Client: The target is the phage head-tail adapter protein from Staphylococcus.

Its sequence: MAYHFNNKIKIVERVSSGPMPDSYKEKLIAKPWSDIKTIRGNEFIGSGLTASEIPVRFIIRYREGITASQRIKWKDLDFYIESVQNDNGLNRTLTIYAKAYK

The starting nanobody: EVQLVESGGGLVQPGGSLTLSCAASGFTSSIVLMAWYRQAPGKKRELVAGVLLGVFPEYMDSVKGRFTISRDNAKNSVYLQMNSLRAEDTAVYYCAASRWGNPNKLYWGQGTLVTVSS

Predicted complex (target, then binder):
């Protein structure tokens, strides 16, 4: 299937902003265009999954510097990244496996 | 108090159109799923269309291309545009929602009747 890179997302990283515990700010890493995929809602309701376990995949064109320590922002949703895959090792697309959190 | 308020049901001829609306209030956390279900007499309630995480629409196969779901996230509202209606679409339509804090519990509206008949 062809990808449709028609969703603008933000990839950010938390960095320490001072000496206090939990004193963080977000550094913008990238604003790529992404294809975005998830499961069906009726699979969610019947599954026993919590909302933070709903898998979401962001597919972007290849770039360096995208790591699992980073986070994604899209449409008032925040996602933590579980893994980043260089699809088939070809340096063409990355598949970012992520999950939403509040 | 959690409330889902439906509107827009009625009697329509085959080939006609209706728009169903549902407004959600009283949710203390973000809504994870907003959906329309329907139940015809003697049948099990079935998912017609839904929006997961406010951004992922889905449809049952028999309504694809005829029905369109949309969500206004700012108003916690969902709409179902039903076109090219058929007698088989006759049912009570229910708005349903789940929230982030307890996503496996569905909250239900009262239902609105859609009748497709000559």
């Amino acid at each position: 299937m062809a990808y449709h890179f028609n969703n603008k997302i933000k990839i950010v990283e938390r960095v320490s902003s001072g000496p206090m515990p939990d004193s963080y700010k977000e550094k913008l890493i990238a604003k790529p265009w992404s294809d975005i995929k998830t499961i069906r809602g009726n699979e969610f309701i019947g599954s026993g999954l919590t909302a933070s376990e709903i898998p979401v995949r962001f597919i972007i064109r290849y770039r360096e510097g995208i790591t699992a320590s980073q986070r994604i922002k899209w449409k008032d949703l925040d996602f933590y990244i579980e893994s980043v895959q260089n699809d088939n090792g070809l340096n063409r697309t990355l598949t970012i496996y992520a999950k939403a959190y509040k | 108090e959690v409330q889902l308020v439906e509107s827009g049901g009625g009697l329509v001829q085959p080939g006609g159109s209706l728009t169903l609306s549902c407004a959600a209030s009283g949710f203390t956390s973000s809504i994870v799923l907003m959906a329309w279900y329907r139940q015809a007499p003697g049948k099990k309630r079935e998912l017609v269309a839904g929006v997961l995480l406010g951004v992922f629409p889905e449809y049952m196969d028999s309504v694809k291309g005829r029905f369109t779901i949309s969500r206004d996230n700012a108003k916690n509202s969902v709409y179902l545009q039903m076109n090219s209606l058929r007698a088989e679409d006759t049912a009570v339509y229910y708005c349903a929602a789940s929230r982030w804090g307890n996503p496996n519990k569905l909250y239900w509206g009262q239902g609105t009747l859609v009748t497709v008949s000559s």

Consultant: Every structure and binding effect discussed here is inferred by computation, and none is measured.

Client: Is the binder substitution F56D good or bad news for binding?

Consultant: Bad news: predicted binding falls sharply. F56, in CDR2, rests against target I36, T38, V56 and W74, and with aspartate there is no reliable bound arrangement. That largely hydrophobic patch probably suits a ring far better than a small, charged group. The starting design remains the reference, our best so far.

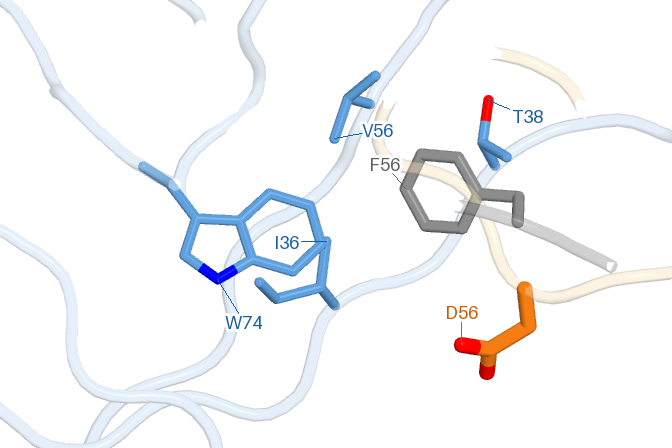
F56D laid onto the starting pose near target I36, T38, V56 and W74, with the old side chain gray, the new one orange and target residues blue. Dashes in these pictures mark polar contacts in a single prediction; a bond that most other predictions lack is treated as absent in the text.

Client: What's the verdict on L33Y?

Consultant: Favourable: predicted binding improves. In CDR1, leucine touches target I45, while tyrosine also reaches G41, so the ring may cover this helix better. Binder E58 also gains a salt bridge to target R40. This candidate becomes the reference.

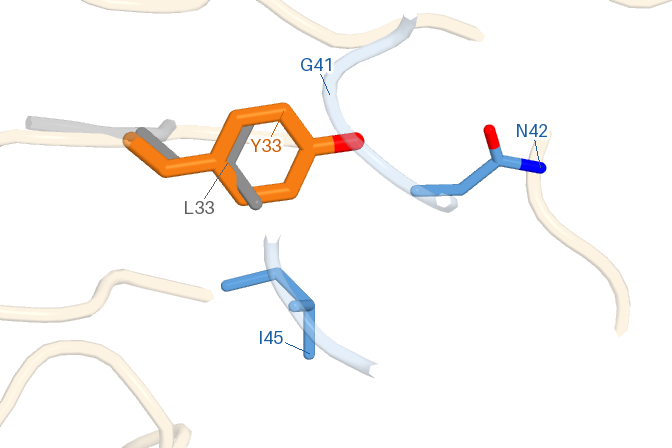
L33Y beside target G41, N42 and I45.

Client: Tell me what F56Y does to affinity for the target.

Consultant: Lowers it, in the prediction. Tyrosine hydrogen-bonds to the backbone of target I36 and K37 but leaves V56 and W74, while binder V55 loses target K75 and L77. The new polar bonds apparently don't repay the lost hydrophobic contact, so F56 stays.

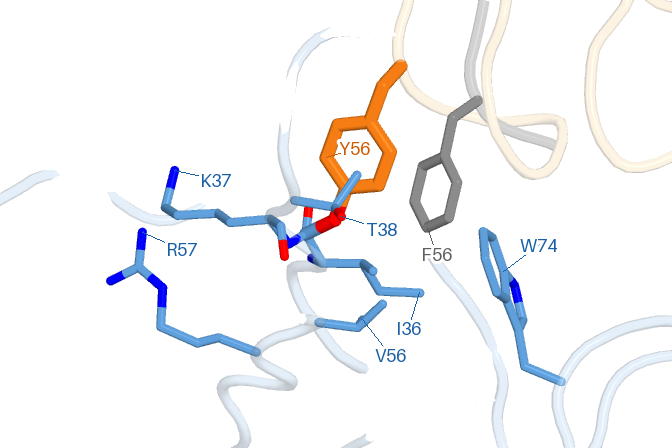
F56Y with target I36, K37, T38, V56 and W74.

Client: What happens to binding if we go with V55W?

Consultant: It's predicted to improve. Tryptophan keeps this CDR2 position's contacts with target W74, K75 and L77 and adds a hydrogen bond to D76. Its broad ring and NH donor, which valine lacks, plausibly outweigh binder F56 losing touch with target V56. W55 joins Y33 in the reference.

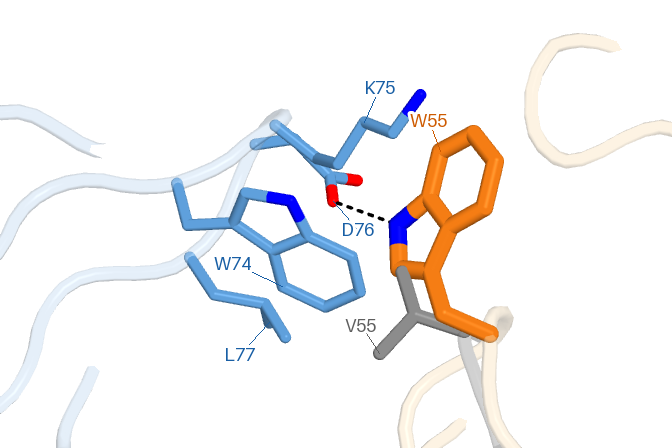
V55W against target W74, K75, D76 and L77.

Client: Does F56R/L106Y strengthen or weaken the complex with the target?

Consultant: Weakens it greatly, as modelled, leaving no dependable pose. Arginine brings a charge to where F56 meets target I36, T38 and W74, and tyrosine enlarges a CDR3 residue lying against target I45. The earlier aspartate result makes the charge a suspect, but this candidate can't separate the substitutions.

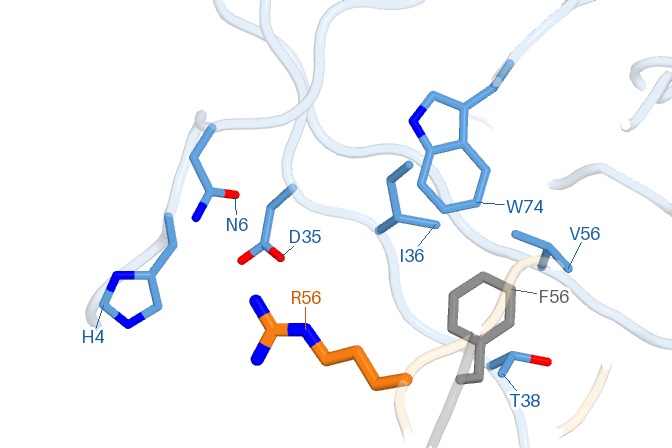
F56R laid onto the reference pose near target I36, T38, V56 and W74.

Client: Real talk, is Y33L good or bad news?

Consultant: Bad news: predicted binding suffers. Leucine still touches target G41 and I45 here, although binder E58 no longer nestles against G41. Those contacts explain little, but the preference for tyrosine holds with W55 present, and we keep it.

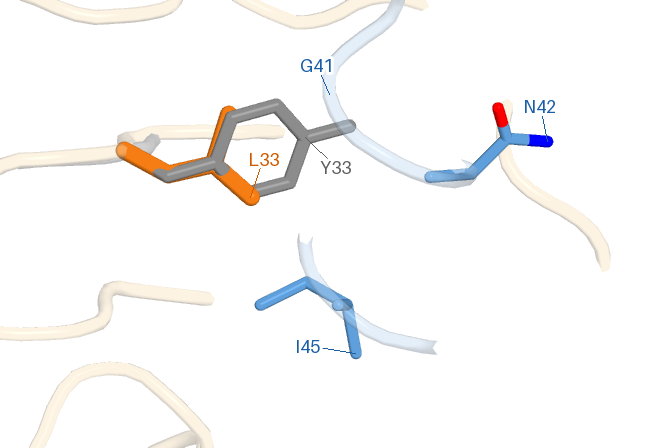
Y33L next to target G41, N42 and I45.

Client: What's the verdict on E58K?

Consultant: Unfavourable, with much weaker predicted binding. E58, in CDR2, lies against target R40 and hydrogen-bonds to the backbone of G41 and N42. Lysine holds no lasting contact. Glutamate can accept bonds from backbone NH groups at the start of a helix, which lysine's side chain cannot, and that likely matters here.

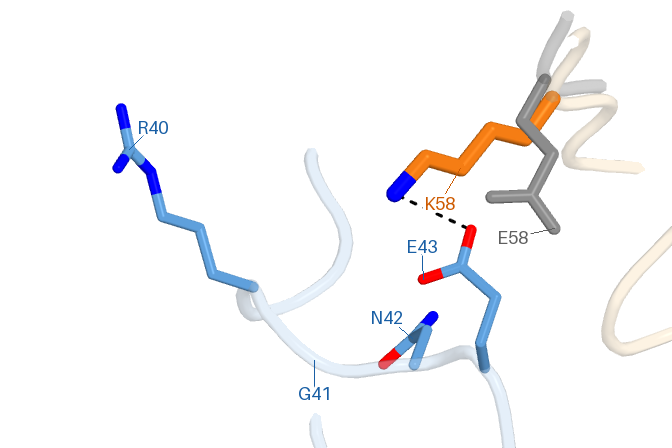
E58K near target R40, G41, N42 and E43.

Client: Tell me what E58R does to affinity.

Consultant: Lowers it steeply, by prediction. Arginine finds a hydrogen bond to the backbone of target T38, but gives up those to G41 and N42 and puts positive charge beside R40. Together with lysine, it suggests this site wants an acidic acceptor. E58 stays.

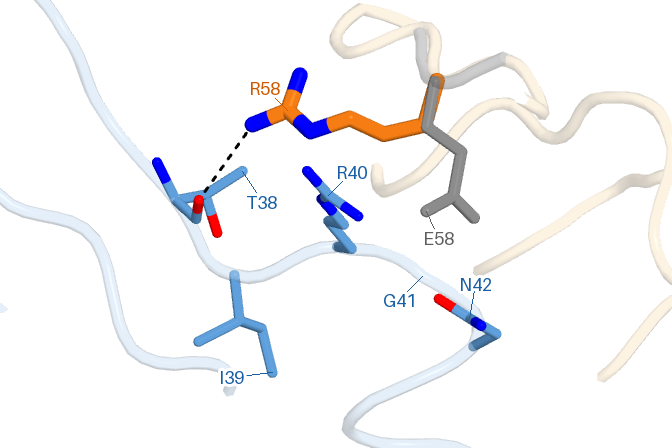
E58R alongside target T38, R40, G41 and N42.

Client: What happens to binding if we go with Y33T/L53I?

Consultant: It's expected to get much weaker, and no convincing complex emerges. Threonine removes the ring covering target G41 and I45, while isoleucine reshapes a CDR2 side chain touching target I54, L77 and A100. Either or both could be responsible, and neither is kept.

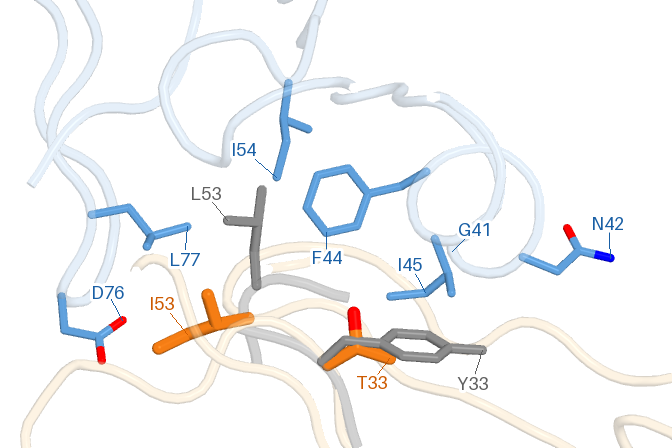
Y33T/L53I laid onto the reference pose near target G41, I45, I54 and L77.

Client: Does Y33A strengthen or weaken the complex?

Consultant: Weakens it substantially, in the model. Alanine touches target F44 and I45 but loses G41, and nearby contacts shift: binder L52 also leaves target G41, and binder P103 leaves target F44. A methyl group is probably too small to replace the ring against this helix.

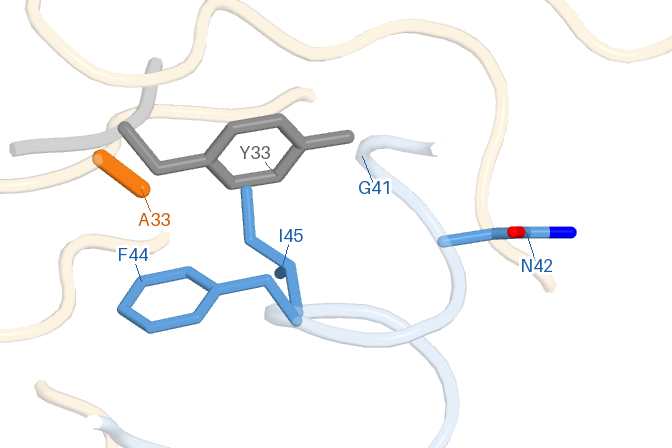
Y33A facing target G41, N42, F44 and I45.

Client: Is L53I on its own good or bad news?

Consultant: Bad news: predicted binding drops a long way. Leucine meets target I54, L77 and A100, whereas the isoleucine candidate can't be placed with confidence. The two are equally large and hydrophobic, so branching next to the backbone may be the trouble. This substitution alone could account for the Y33T/L53I result, though that doesn't clear threonine.

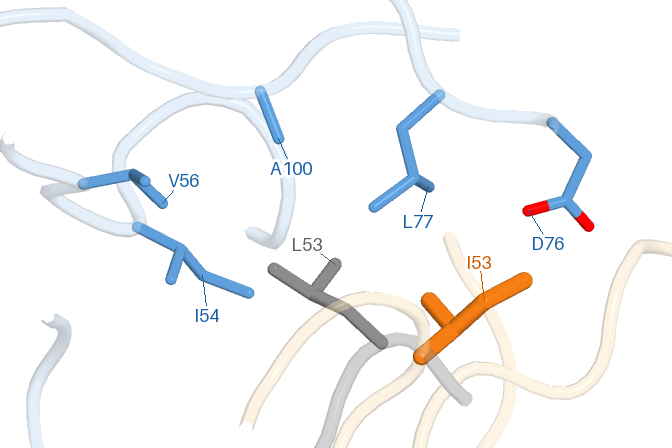
L53I laid onto the reference pose near target I54, L77 and A100.

Client: What's the verdict on V32A/N104G?

Consultant: Favourable: computed binding improves. In CDR1, alanine keeps valine's contact with target F44. In CDR3, glycine gives up asparagine's contact with target G48 and hydrogen bond to the L49 backbone, and only grazes the surface. Meanwhile, binder W100 gains a backbone-to-backbone hydrogen bond with target A51, and binder Y33 and P103 reach target F44 and G48, respectively. Smaller residues may let the loops settle closer, but neither can take sole credit. Both enter the reference.

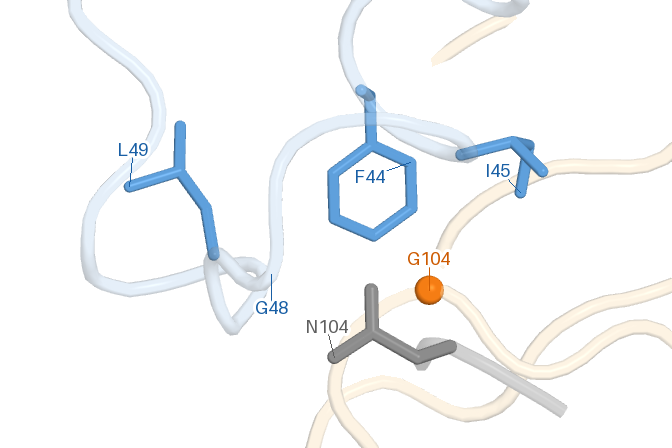
N104G with target F44, I45, G48 and L49.

Client: Tell me what A32V/Y33L does to affinity.

Consultant: Lowers it, as computed. Valine adds contact with target A51, but leucine keeps only I45, losing G41 and F44. Binder W100's backbone bond to target A51 also disappears. This fits the earlier preference for Y33, though valine's share is unresolved.

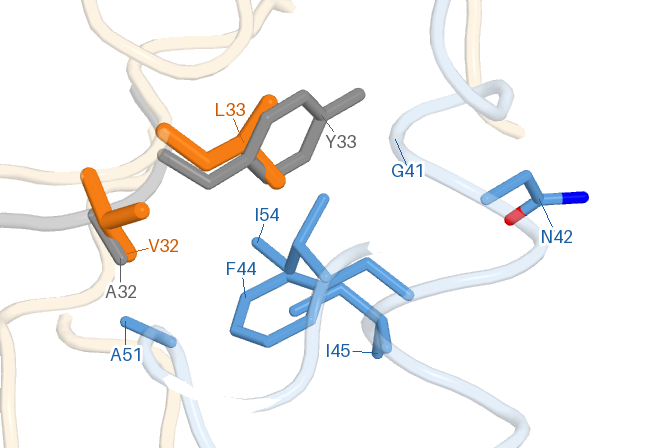
A32V/Y33L beside target G41, F44, I45 and A51.

Client: What happens to binding if we go with N102Y?

Consultant: Nothing really; it's predicted to stay roughly unchanged. Binder N102, in CDR3, has no persistent contact, and tyrosine merely brushes target L49 and T50. The position seems too peripheral for a ring to help, so the reference stands.

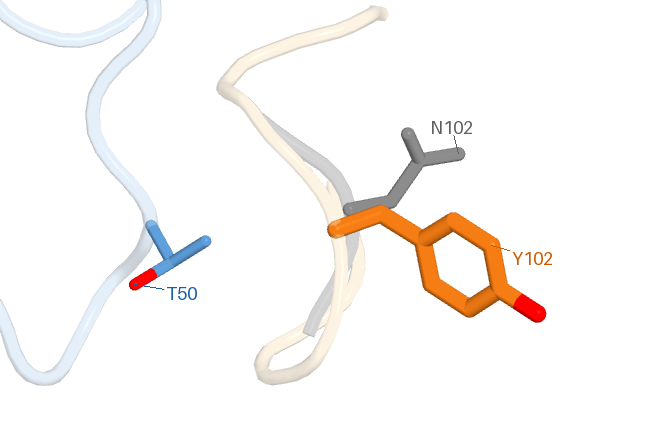
N102Y near target T50.

Client: Does A32V/W55V strengthen or weaken the complex?

Consultant: Weakens it, by prediction. Binder V55 still meets target W74, K75 and L77 but cannot hydrogen-bond to D76. Binder V32 touches target A51, while binder W100's backbone bond to that residue is lost again. Both losses may contribute, and we keep A32 and W55.

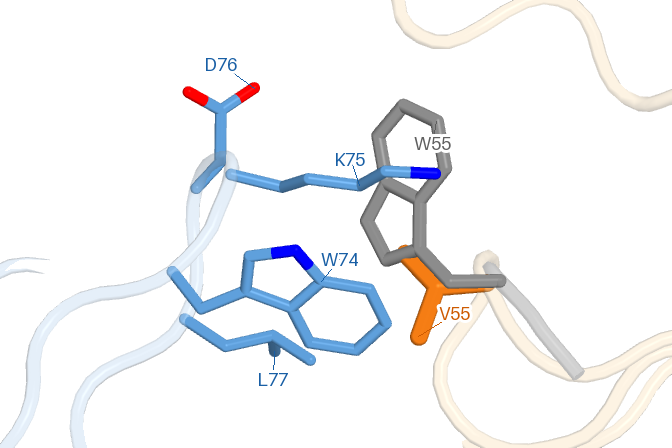
W55V against target W74, K75, D76 and L77.

Client: Real talk, is L53E good or bad news?

Consultant: Bad news: modelled binding suffers badly, with no trustworthy pose. In the reference, L53 leans on target I54. Glutamate would bring a charge against that hydrophobic side chain, probably at a heavy cost in shed water.

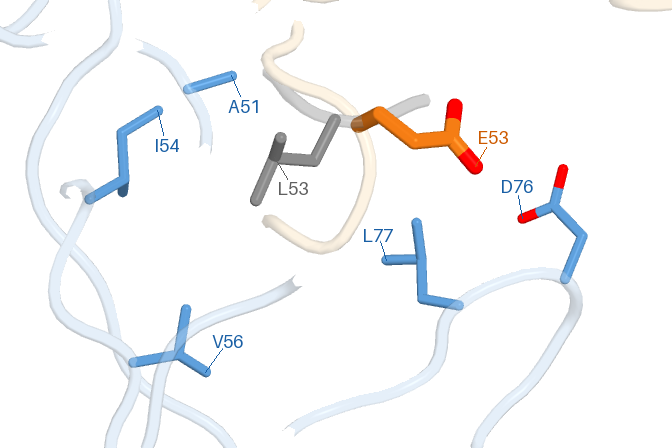
L53E laid onto the reference pose near target I54, V56, D76 and L77.

Client: What's the verdict on W100Y?

Consultant: Unfavourable, with far weaker binding expected. This CDR3 tryptophan spans target A51, L77, A100, Y101 and K102. Tyrosine touches just I54 and K102, and the backbone bond to A51 goes. The smaller ring apparently can't fill the same space, so W100 stays.

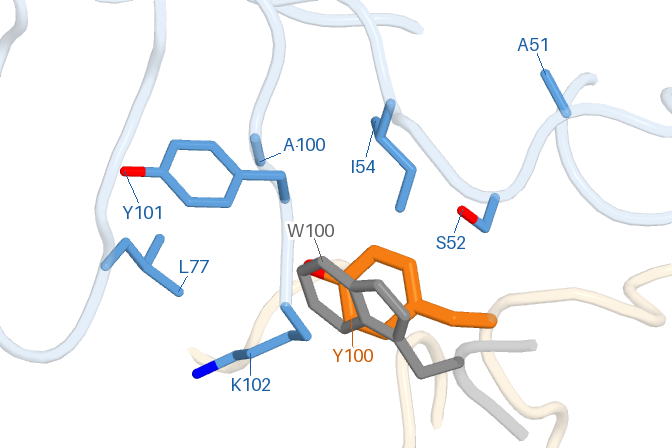
W100Y among target A51, I54, L77, A100, Y101 and K102.

Client: Tell me what Y33L/W55V does to affinity.

Consultant: Lowers it, in the model. Leucine loses target G41, valine loses the hydrogen bond to target D76, and binder E58 loses its bond to the backbone of target N42. That agrees with the earlier single substitutions and suggests A32 and G104 don't make the aromatic pair dispensable.

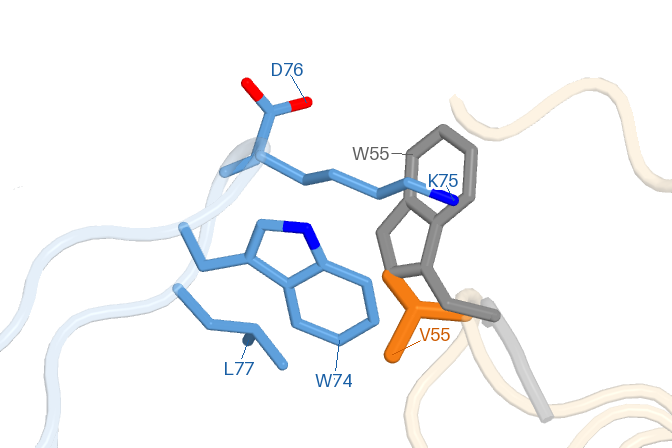
W55V with target W74, K75, D76 and L77.

Client: What happens to binding if we go with L53M?

Consultant: Very little; predicted binding is about the same. Methionine keeps target I54 and adds T38 and L77, but other contacts slip, including binder E58's bond to the backbone of target N42. A flexible hydrophobic chain seems tolerated without net gain, so L53 stays.

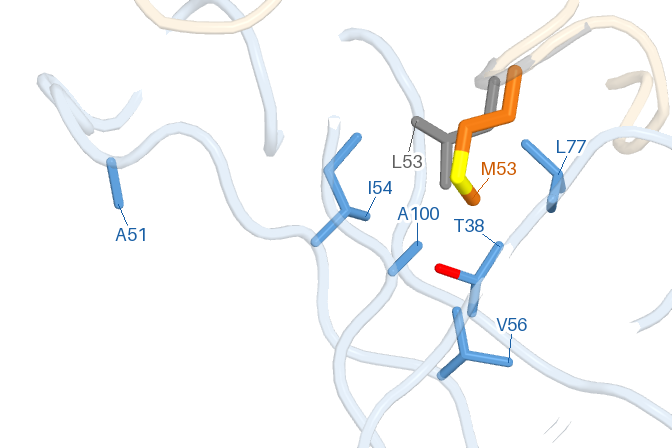
L53M amid target T38, I54, L77 and A100.

Client: Which design comes out best overall?

Consultant: The one carrying V32A/L33Y/V55W/N104G. It is predicted to bind far better than the start, and its interface is modelled with confidence.

Its sequence: EVQLVESGGGLVQPGGSLTLSCAASGFTSSIAYMAWYRQAPGKKRELVAGVLLGWFPEYMDSVKGRFTISRDNAKNSVYLQMNSLRAEDTAVYYCAASRWGNPGKLYWGQGTLVTVSS

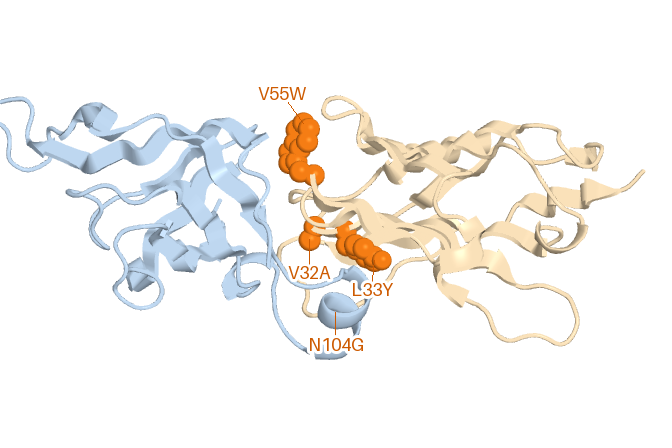
The whole final complex, with the target pale blue, the binder pale orange and side chains that differ from the start as orange spheres.

Client: So what does this target want from a binder?

Consultant: The predictions favour well-fitted hydrophobic contact, secured by hydrogen bonds. In CDR2, that means phenylalanine at 56 against target I36, T38 and W74, and tryptophan at 55 reaching target D76. Position 53 suits leucine or methionine against target I54, and position 58 suits glutamate, bonding to the backbone of target G41 and N42.

In the other loops, they favour tyrosine at 33 over target G41, F44 and I45, and tryptophan at 100 spanning target A51, L77 and K102. Small residues at binder 32 and 104 are favoured as a pair, while binder 102 accepts asparagine or tyrosine. Binder L47, L52, P103 and L106 also make contact, but no candidate isolates their roles.

The predictions argue against charge or an added hydroxyl at binder 56, glutamate or isoleucine at 53, positive charge at 58, and smaller side chains at 33, 55 or 100. Even swaps that look conservative can carry a large predicted cost, so shape deserves as much attention as chemical class.